# Minibinder variants against Archease from Synergistales

Target sequence: MSWKIIDHEADSGFEAHGDTLDELFTESAAAFLFLCSGKSMASLQEEGLGTEFISLKATDLEELVVSWLNEILFLAETRLFFFVPSVVKVRTSPLSLYAEGLAAPCGTGALPVKAATYSGLAVQNVPAPYLRMIVDM

Starting binder: DREFRREFRRLLRYLERRARRFIRRSKNEREFEYFEKFVRRKFEEFRERYSGFSGEEEVEFRYLERRFMRFFERFADRRQ

Predicted structure:
Amino acid sequence: MSWKIIDHEADSGFEAHGDTLDELFTESAAAFLFLCSGKSMASLQEEGLGTEFISLKATDLEELVVSWLNEILFLAETRLFFFVPSVVKVRTSPLSLYAEGLAAPCGTGALPVKAATYSGLAVQNVPAPYLRMIVDM
Amino acid sequence: DREFRREFRRLLRYLERRARRFIRRSKNEREFEYFEKFVRRKFEEFRERYSGFSGEEEVEFRYLERRFMRFFERFADRRQ
């Protein structure tokens, strides 16, 4: 499992790999949080306070990942913490996500990330879990 | 009830900001469908959190929710 940043002119994005959808969605959050904060998952975990939960449903994998990252963004913008996942579970019948994580404080300034979108989006489980996304910055 | 109004206004301002950013950038039908679902989910989550609404608060909530959704639908129609 891994992630890396990809550059695209005025916007940035990322690629992520996992052995399972659970790992893929965990890595997607790590990449997205790095774009938001400039910090690694490990650094954010050390800053974590209190436990938070996310529960989502979707009709397909694309909607699920976009919803997942936009929920993380929503919490940062409205509750002023980064949701740092410690457990992520993805189910496929019906397609859903449940996550537990820590709340790492974030500042009140505007975030560099504006949205997770369908732009440049590729997400798959087969032949191996993979995600690529261009993030609206 | 003062906390309700404060938190509801904060949600409306946030959703309005997100709607403006969305309309300026995203144009395909799937992204409009997703954003509408996102907005409806946030209103429903708020309603669940503040389950002790007074009758007046419920009327206000429904009115503002409907007003927001009509505003968004007009933008969606105009993108055609």

All structures here, and all judgments of whether binding rises, falls or holds, are computed rather than measured.

## Arg21Pro and Arg30Phe

After Arg21Pro and Arg30Phe, the predicted interface is far less stable than the starting design's, which is kept. Originally, binder Arg21 in helix 1 rests against target Lys114, and Arg30 in helix 2 pairs with target Asp60 and touches Tyr118. The variant cannot be placed reliably. Proline may disrupt the helix, and phenylalanine cannot form the salt bridge.

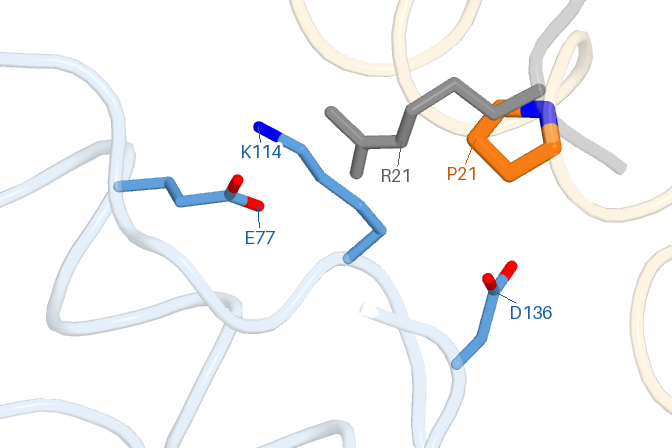
Arg21Pro near target Glu77, Lys114 and Asp136, with the variant laid onto the earlier pose (old side chain gray, new orange, target residues blue). Only one of the repeated predictions is pictured each time, with dashes for its possible hydrogen bonds; some don't hold up in repeat predictions, and the text doesn't count them.

## Tyr14Leu and Lys37Trp

The Tyr14Leu/Lys37Trp variant shows greatly reduced predicted binding and is dropped. Binder Tyr14 in helix 1 lies across target Phe74, Glu77 and Thr78, while Lys37 in helix 2 forms a salt bridge with target Glu63. No dependable binding arrangement emerges after the replacements; losing either the broad ring or the positive charge could contribute.

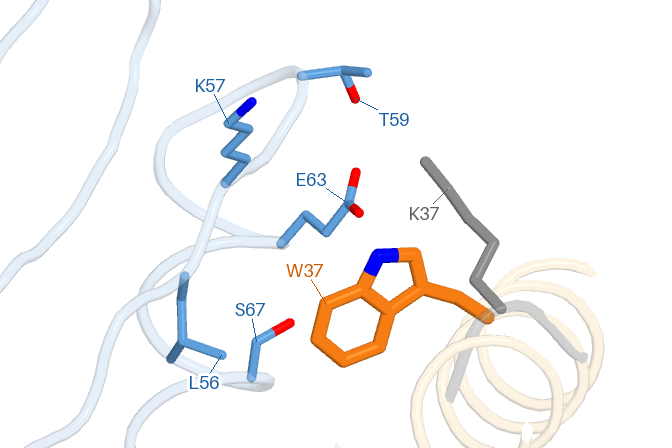
Lys37Trp near target Thr59, Glu63 and Ser67, with the variant laid onto the earlier pose.

## Phe22Gln and Tyr34Phe

Variant Phe22Gln/Tyr34Phe, modelled against the target, gives a large gain in affinity and becomes the best design so far. Binder position 22 in helix 1 makes no lasting contact as either residue. In helix 2, Phe34 keeps tyrosine's contacts with target Glu63, Val66, Ser67 and Tyr118, and touches Asn70 without the former hydrogen bond.

Binder Phe38 now reaches target Asn70 and Phe74, and Arg18 reaches Ala115, although Arg25 loses its salt bridge to target Asp11. Removing the hydroxyl may let helix 2 settle better, but an indirect effect of Gln22 cannot be excluded.

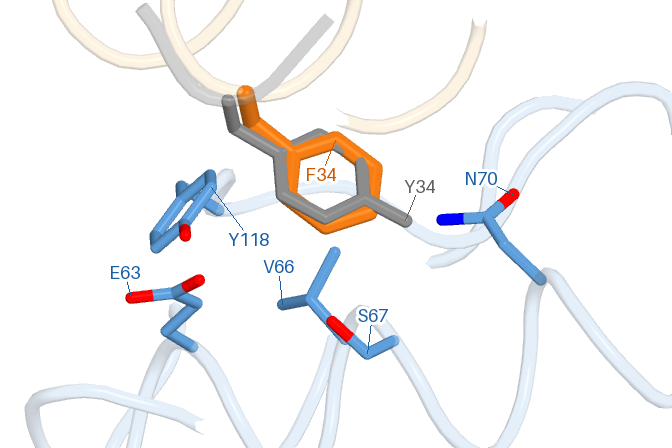
Tyr34Phe with target Glu63, Val66, Ser67, Asn70 and Tyr118.

## Arg21Ile and Arg41His

With Arg21Ile and Arg41His, the computed interface is much less stable than that of the best design so far, so neither is kept. In that design, binder Arg21 touches target Lys114 and pairs with Asp136, and Arg41 in helix 2 pairs with target Glu71. The variant's placement is uncertain. Isoleucine and a mostly neutral histidine probably cannot sustain these attractions.

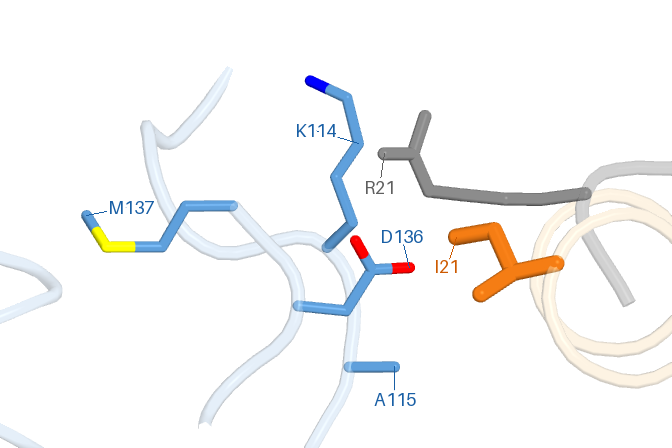
Arg21Ile with target Lys114, Ala115, Asp136 and Met137.

## Gly52Asn and Phe61Leu

The Gly52Asn/Phe61Leu variant shows essentially unchanged predicted binding, and the best design so far stands. Binder positions 52 in helix 2 and 61 in helix 3 have no steady contact with the target before or after, which likely explains the tolerance.

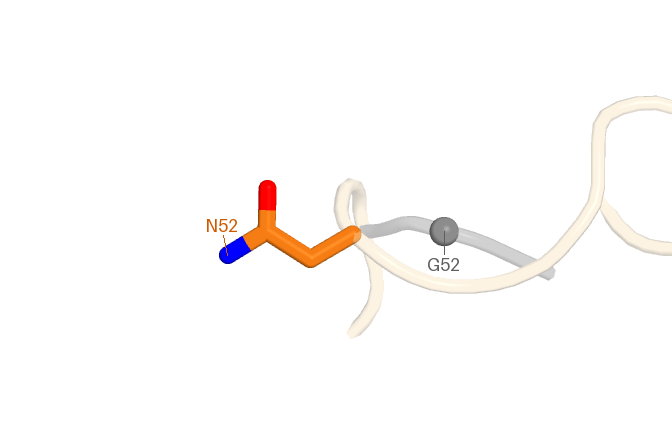
Gly52Asn, with no target residue close enough to draw.

## Tyr14Phe and Arg21Ile

Variant Tyr14Phe/Arg21Ile, assessed against the target, has a large predicted loss in affinity and is set aside. Binder Phe14 keeps the old ring contacts and adds target Leu73. Ile21 touches target Lys114, Ala115 and Asp136 but forms no salt bridge.

Binder Arg25 regains target Asp11, yet Arg18 loses its hydrogen bond to target Asn70, and binder Arg30 and Glu31 lose interactions with target Tyr118. The added nonpolar contact apparently cannot compensate.

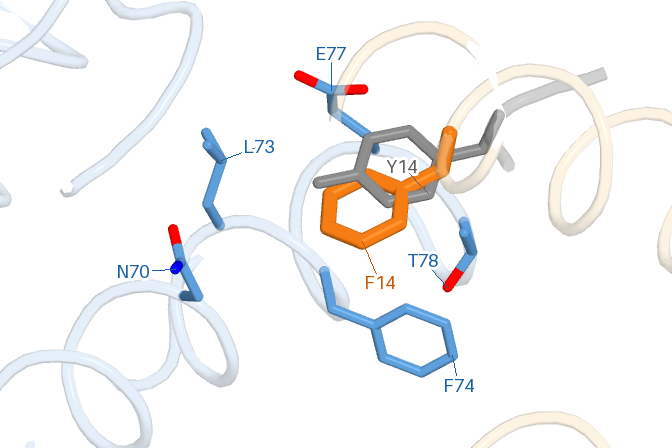
Tyr14Phe with target Asn70, Leu73, Phe74, Glu77 and Thr78.

## Arg10Tyr and Arg30Tyr

The interface after Arg10Tyr and Arg30Tyr is predicted to be far less stable, and both arginines stay. Binder Arg10 in helix 1 hydrogen-bonds to the backbone of target Thr78; Arg30 pairs with target Asp60 and touches Glu62 and Tyr118. Modelling finds no convincing fit for the variant. Tyrosine can donate a hydrogen bond but lacks arginine's charge and flexibility.

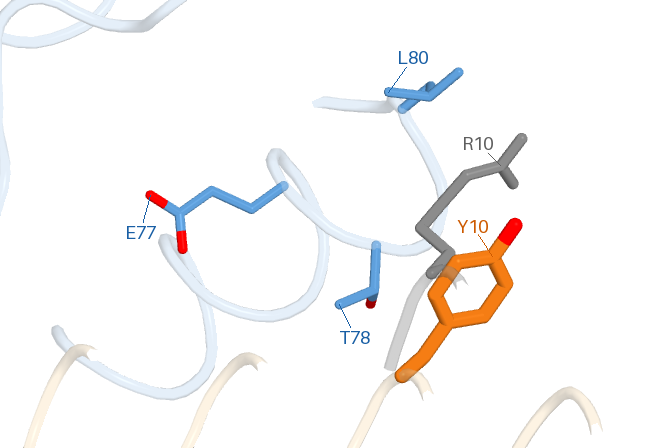
Arg10Tyr with target Glu77, Thr78 and Leu80.

## Arg21Lys and Phe38Ile

The Arg21Lys/Phe38Ile variant shows sharply reduced binding in the computation and is discarded. It has no trustworthy pose from which to read contacts. Lysine keeps the charge that binder Arg21 offers target Asp136, but not its flat, hydrogen-bonding guanidinium group. In helix 2, isoleucine removes the binder ring lying against target Asn70 and Phe74. Either could matter.

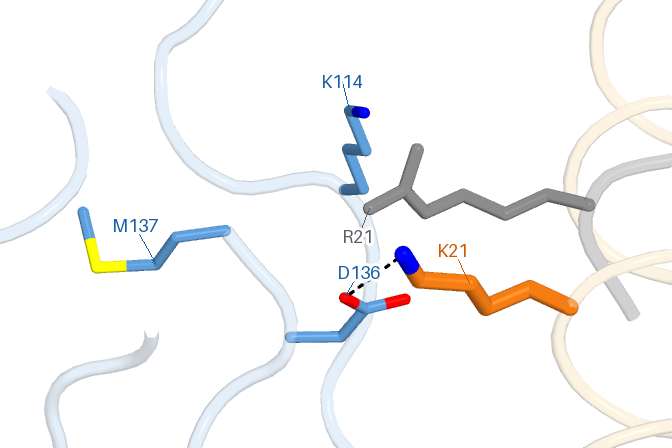
Arg21Lys with target Lys114, Asp136 and Met137.

## Tyr14Ile and Arg21Ser

For variant Tyr14Ile/Arg21Ser, the computed result is a large loss in affinity, so it is not retained. Binder Ile14 still meets target Phe74, Glu77 and Thr78. Short Ser21 only grazes target Asp136, giving up the salt bridge and the Lys114 contact. Binder Arg18 trades target Ala115 for a salt bridge to Glu77. The contacts point toward position 21, without isolating it.

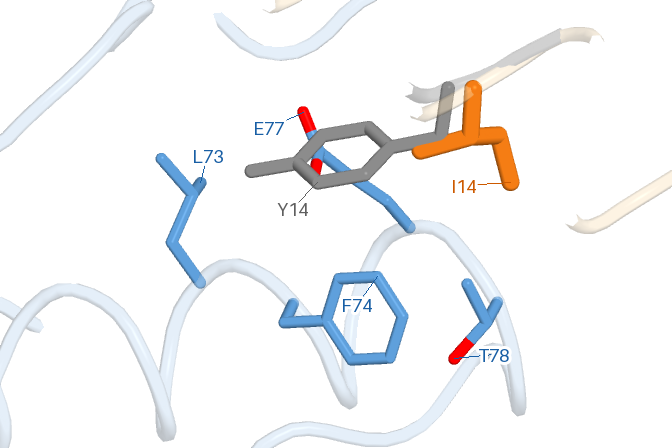
Tyr14Ile with target Leu73, Phe74, Glu77 and Thr78.

## Glu7Ile and Leu11Ala

After Glu7Ile and Leu11Ala, both in helix 1, the modelled interface is much more stable, and this becomes the best design so far. Binder Glu7 only brushes target Thr78, whereas Ile7 rests against Arg79. Ala11 keeps leucine's contact with target Phe74.

Binder Leu15 now also reaches Phe74, Tyr14 exchanges target Thr78 for Leu73, and Arg25 recovers target Asp11. Target Glu71 loses its salt bridge with binder Arg41, but also its unfavorable proximity to binder Glu45. A smaller residue at 11 may let the helix seat better, though the two replacements are not separated.

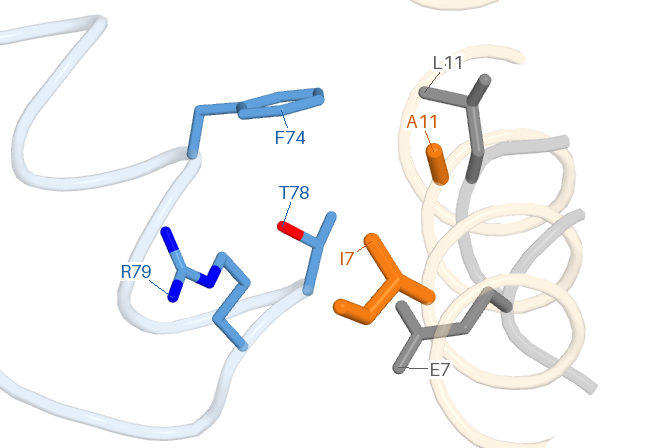
Leu11Ala and Glu7Ile with target Phe74, Thr78 and Arg79.

## Phe34Ile and Phe38Leu

The Phe34Ile/Phe38Leu variant shows reduced predicted binding and is dropped. Binder Ile34 keeps target Val66 and Tyr118 and adds Glu63, but loses Ser67 and Asn70. Leu38 makes no lasting contact, where phenylalanine meets target Asn70 and Phe74. Despite some gains elsewhere, binder Arg18 also loses its hydrogen bond to Asn70, and binder Phe46 leaves Phe74. The smaller side chains seem unable to cover this target helix as the rings do.

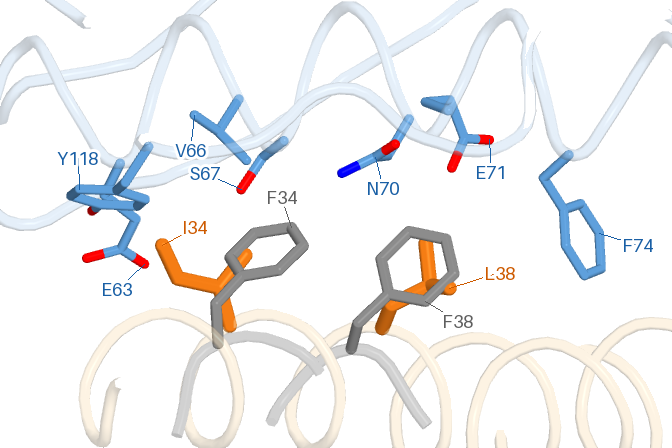
Phe34Ile and Phe38Leu with target Val66, Ser67, Asn70, Phe74 and Tyr118.

## Lys37Arg and Arg49Leu

Variant Lys37Arg/Arg49Leu, modelled with the target, has about the same affinity and does not displace the best design so far. Binder Arg37 preserves the salt bridge to target Glu63, and position 49 in helix 2 makes no steady contact either way. Either positive side chain appears to serve at 37.

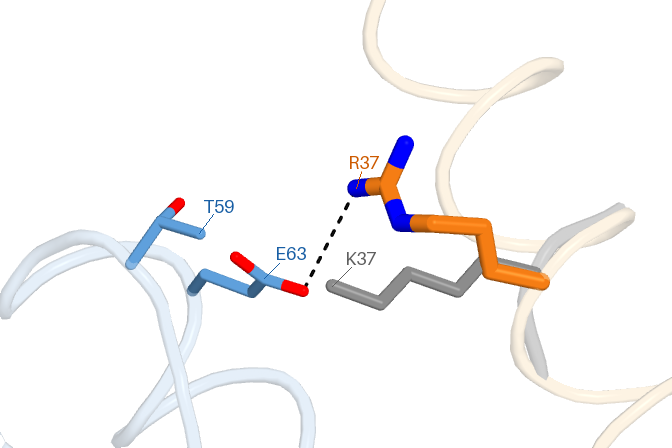
Lys37Arg with target Thr59 and Glu63.

## Leu15Val and Arg21Met

With Leu15Val and Arg21Met, the interface is computed to be less stable, and neither is kept. In helix 1, the shorter binder Val15 no longer reaches target Phe74. Met21 still touches target Lys114, but loses arginine's salt bridge to Asp136 and hydrogen bond to the Met137 backbone. Methionine mimics arginine's long stem without its charged tip.

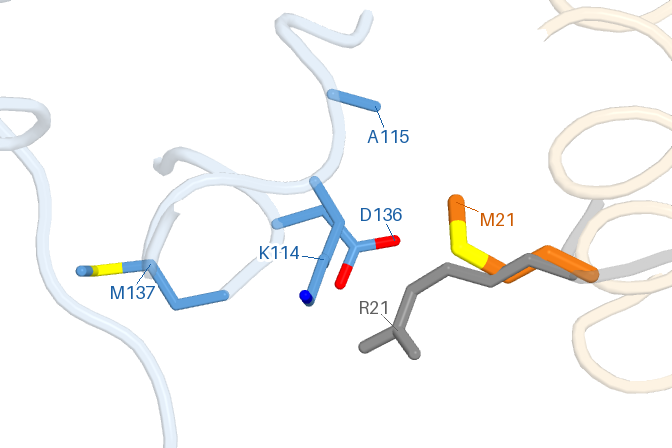
Arg21Met with target Lys114, Ala115, Asp136 and Met137.

## Arg25Lys and Lys42Asn

The Arg25Lys/Lys42Asn variant is predicted to bind more weakly and is set aside. Binder Arg25 in helix 1 bridges target Asp11 and Asp136, whereas lysine merely skims Asp136, suggesting that reach and shape matter alongside charge. In helix 2, binder Asn42 keeps target Phe74 but loses the salt bridge to Glu71. Binder Arg41 takes up that pairing, apparently without making up the losses.

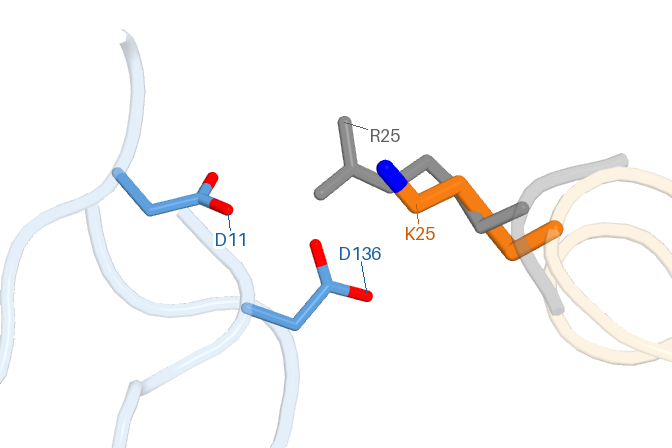
Arg25Lys with target Asp11 and Asp136.

## Arg41His and Phe46Met

Variant Arg41His/Phe46Met, evaluated against the target, gives a predicted loss in affinity and is not retained. Binder Arg41 only brushes target Ser67, while Phe46, also in helix 2, lies against target Phe74. Neither replacement holds a steady contact. Losing the ring-to-ring contact is a plausible cause, though histidine may contribute.

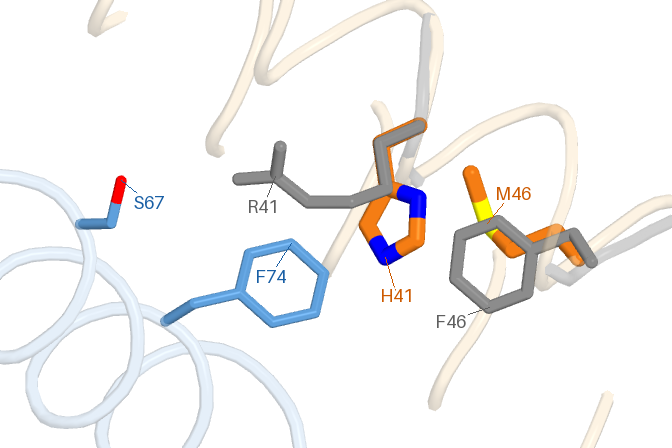
Phe46Met and Arg41His with target Ser67 and Phe74.

## Arg18Leu and Lys37Arg

The predicted interface after Arg18Leu and Lys37Arg is less stable, so the variant is dropped. Binder Arg18 in helix 1 hydrogen-bonds to target Asn70 and touches Ala115; leucine cannot make that bond and only grazes Lys114 and Ala115. Binder Arg37 again pairs with target Glu63. Since Lys37Arg appears tolerated alongside Arg49Leu, Arg18Leu is the likelier cause.

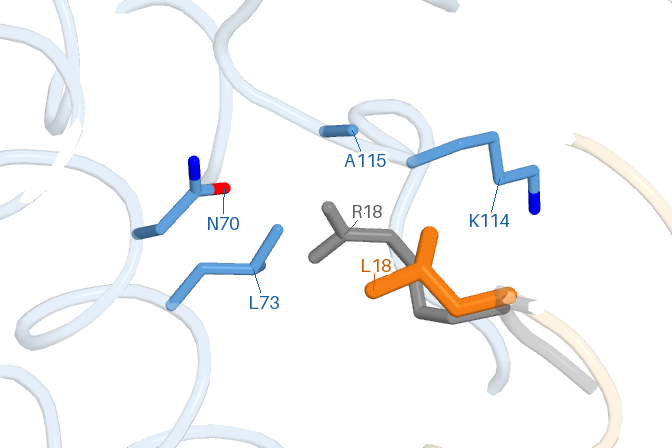
Arg18Leu with target Asn70, Leu73, Lys114 and Ala115.

## Arg21Met and Lys42Leu

The Arg21Met/Lys42Leu variant shows much weaker modelled binding and is discarded. Binder Met21 touches target Lys114 and Asp136, and Leu42 touches target Phe74, but their predecessors' salt bridges and the hydrogen bond to target Met137 are gone. Although binder Arg41 picks up target Glu71, binder Leu15, Arg25 and Phe38 lose target Phe74, Asp11 and Asn70, respectively. Nonpolar contact seems a poor substitute for charge pairing here.

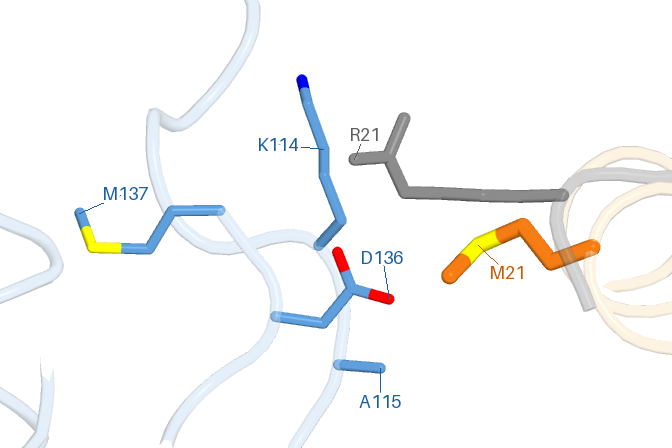
Arg21Met with target Lys114, Ala115, Asp136 and Met137.

## Arg30Ile and Glu31Thr

For variant Arg30Ile/Glu31Thr, the prediction is a loss in affinity, and the best design so far stands. Binder Arg30 pairs with target Asp60 and touches Tyr118; its neighbor Glu31 touches target Thr117 and hydrogen-bonds to the Tyr118 backbone. Both shorter replacements make only glancing contact, probably loosening this end of helix 2.

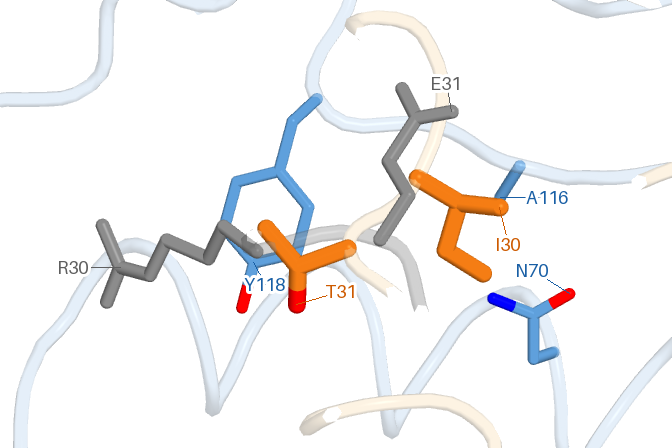
Arg30Ile and Glu31Thr with target Asn70, Ala116 and Tyr118, the old binder laid onto the new pose.

## Ala11Leu and Arg18Phe

After Ala11Leu and Arg18Phe, the computed interface is far less stable, and neither is kept. Though larger than alanine, binder Leu11 only brushes target Phe74 and Thr78. Phe18 loses the hydrogen bond to target Asn70 and sits loosely by Lys114 and Ala115. Binder Gln22 gains target Ala115 and Asp136, but binder Ile7 and Tyr14 lose target Arg79 and Leu73. The added bulk may shift helix 1.

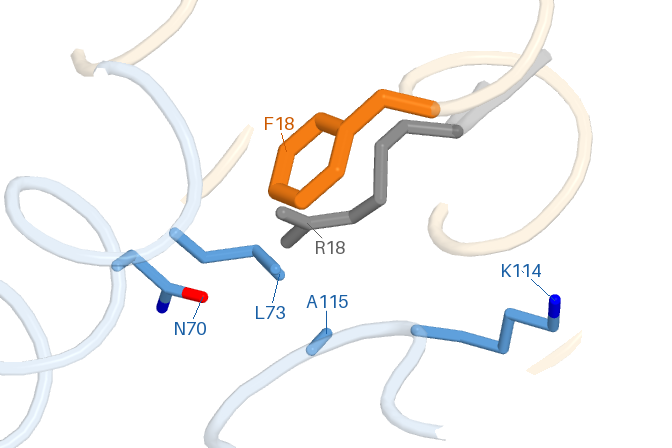
Arg18Phe with target Asn70, Leu73, Lys114 and Ala115.

## The final design

The best design overall carries Glu7Ile, Leu11Ala, Phe22Gln and Tyr34Phe. It is confidently placed on the target and predicted to bind far better than the start.

Final sequence: DREFRRIFRRALRYLERRARRQIRRSKNEREFEFFEKFVRRKFEEFRERYSGFSGEEEVEFRYLERRFMRFFERFADRRQ

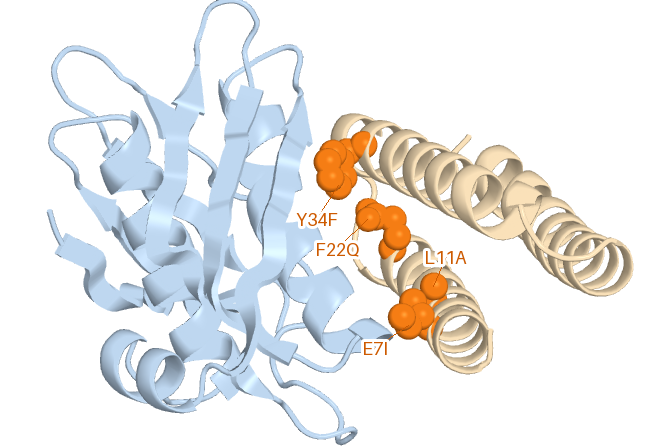
The final complex, with the target pale blue, the binder pale orange and side chains that differ from the start as orange spheres.

## What this target wants from a binder

Because the replacements come in pairs, individual preferences are inferences. The predictions favor a nonpolar cluster around target Phe74, made of a small binder Ala11 with Tyr14, Leu15, Phe38 and Phe46. Binder Phe34 extends the coverage to target Val66, Asn70 and Tyr118, and Ile7 reaches target Arg79.

Around this cluster, they favor long, positive binder side chains facing the target's acids: Arg21 at Asp136, Arg25 at Asp11 and Asp136, Arg30 at Asp60, lysine or arginine at 37 for Glu63, and Lys42 at Glu71. Binder Arg10, Arg18 and Glu31 add hydrogen bonds to target Thr78, Asn70 and Tyr118, respectively.

The predictions disfavor removing those charges, shrinking the aromatic rings to aliphatic side chains, or adding bulk at binder position 11. Every variant that replaces binder Arg21 fares worse, even with lysine, while binder positions 49, 52 and 61 appear to tolerate the changes tried.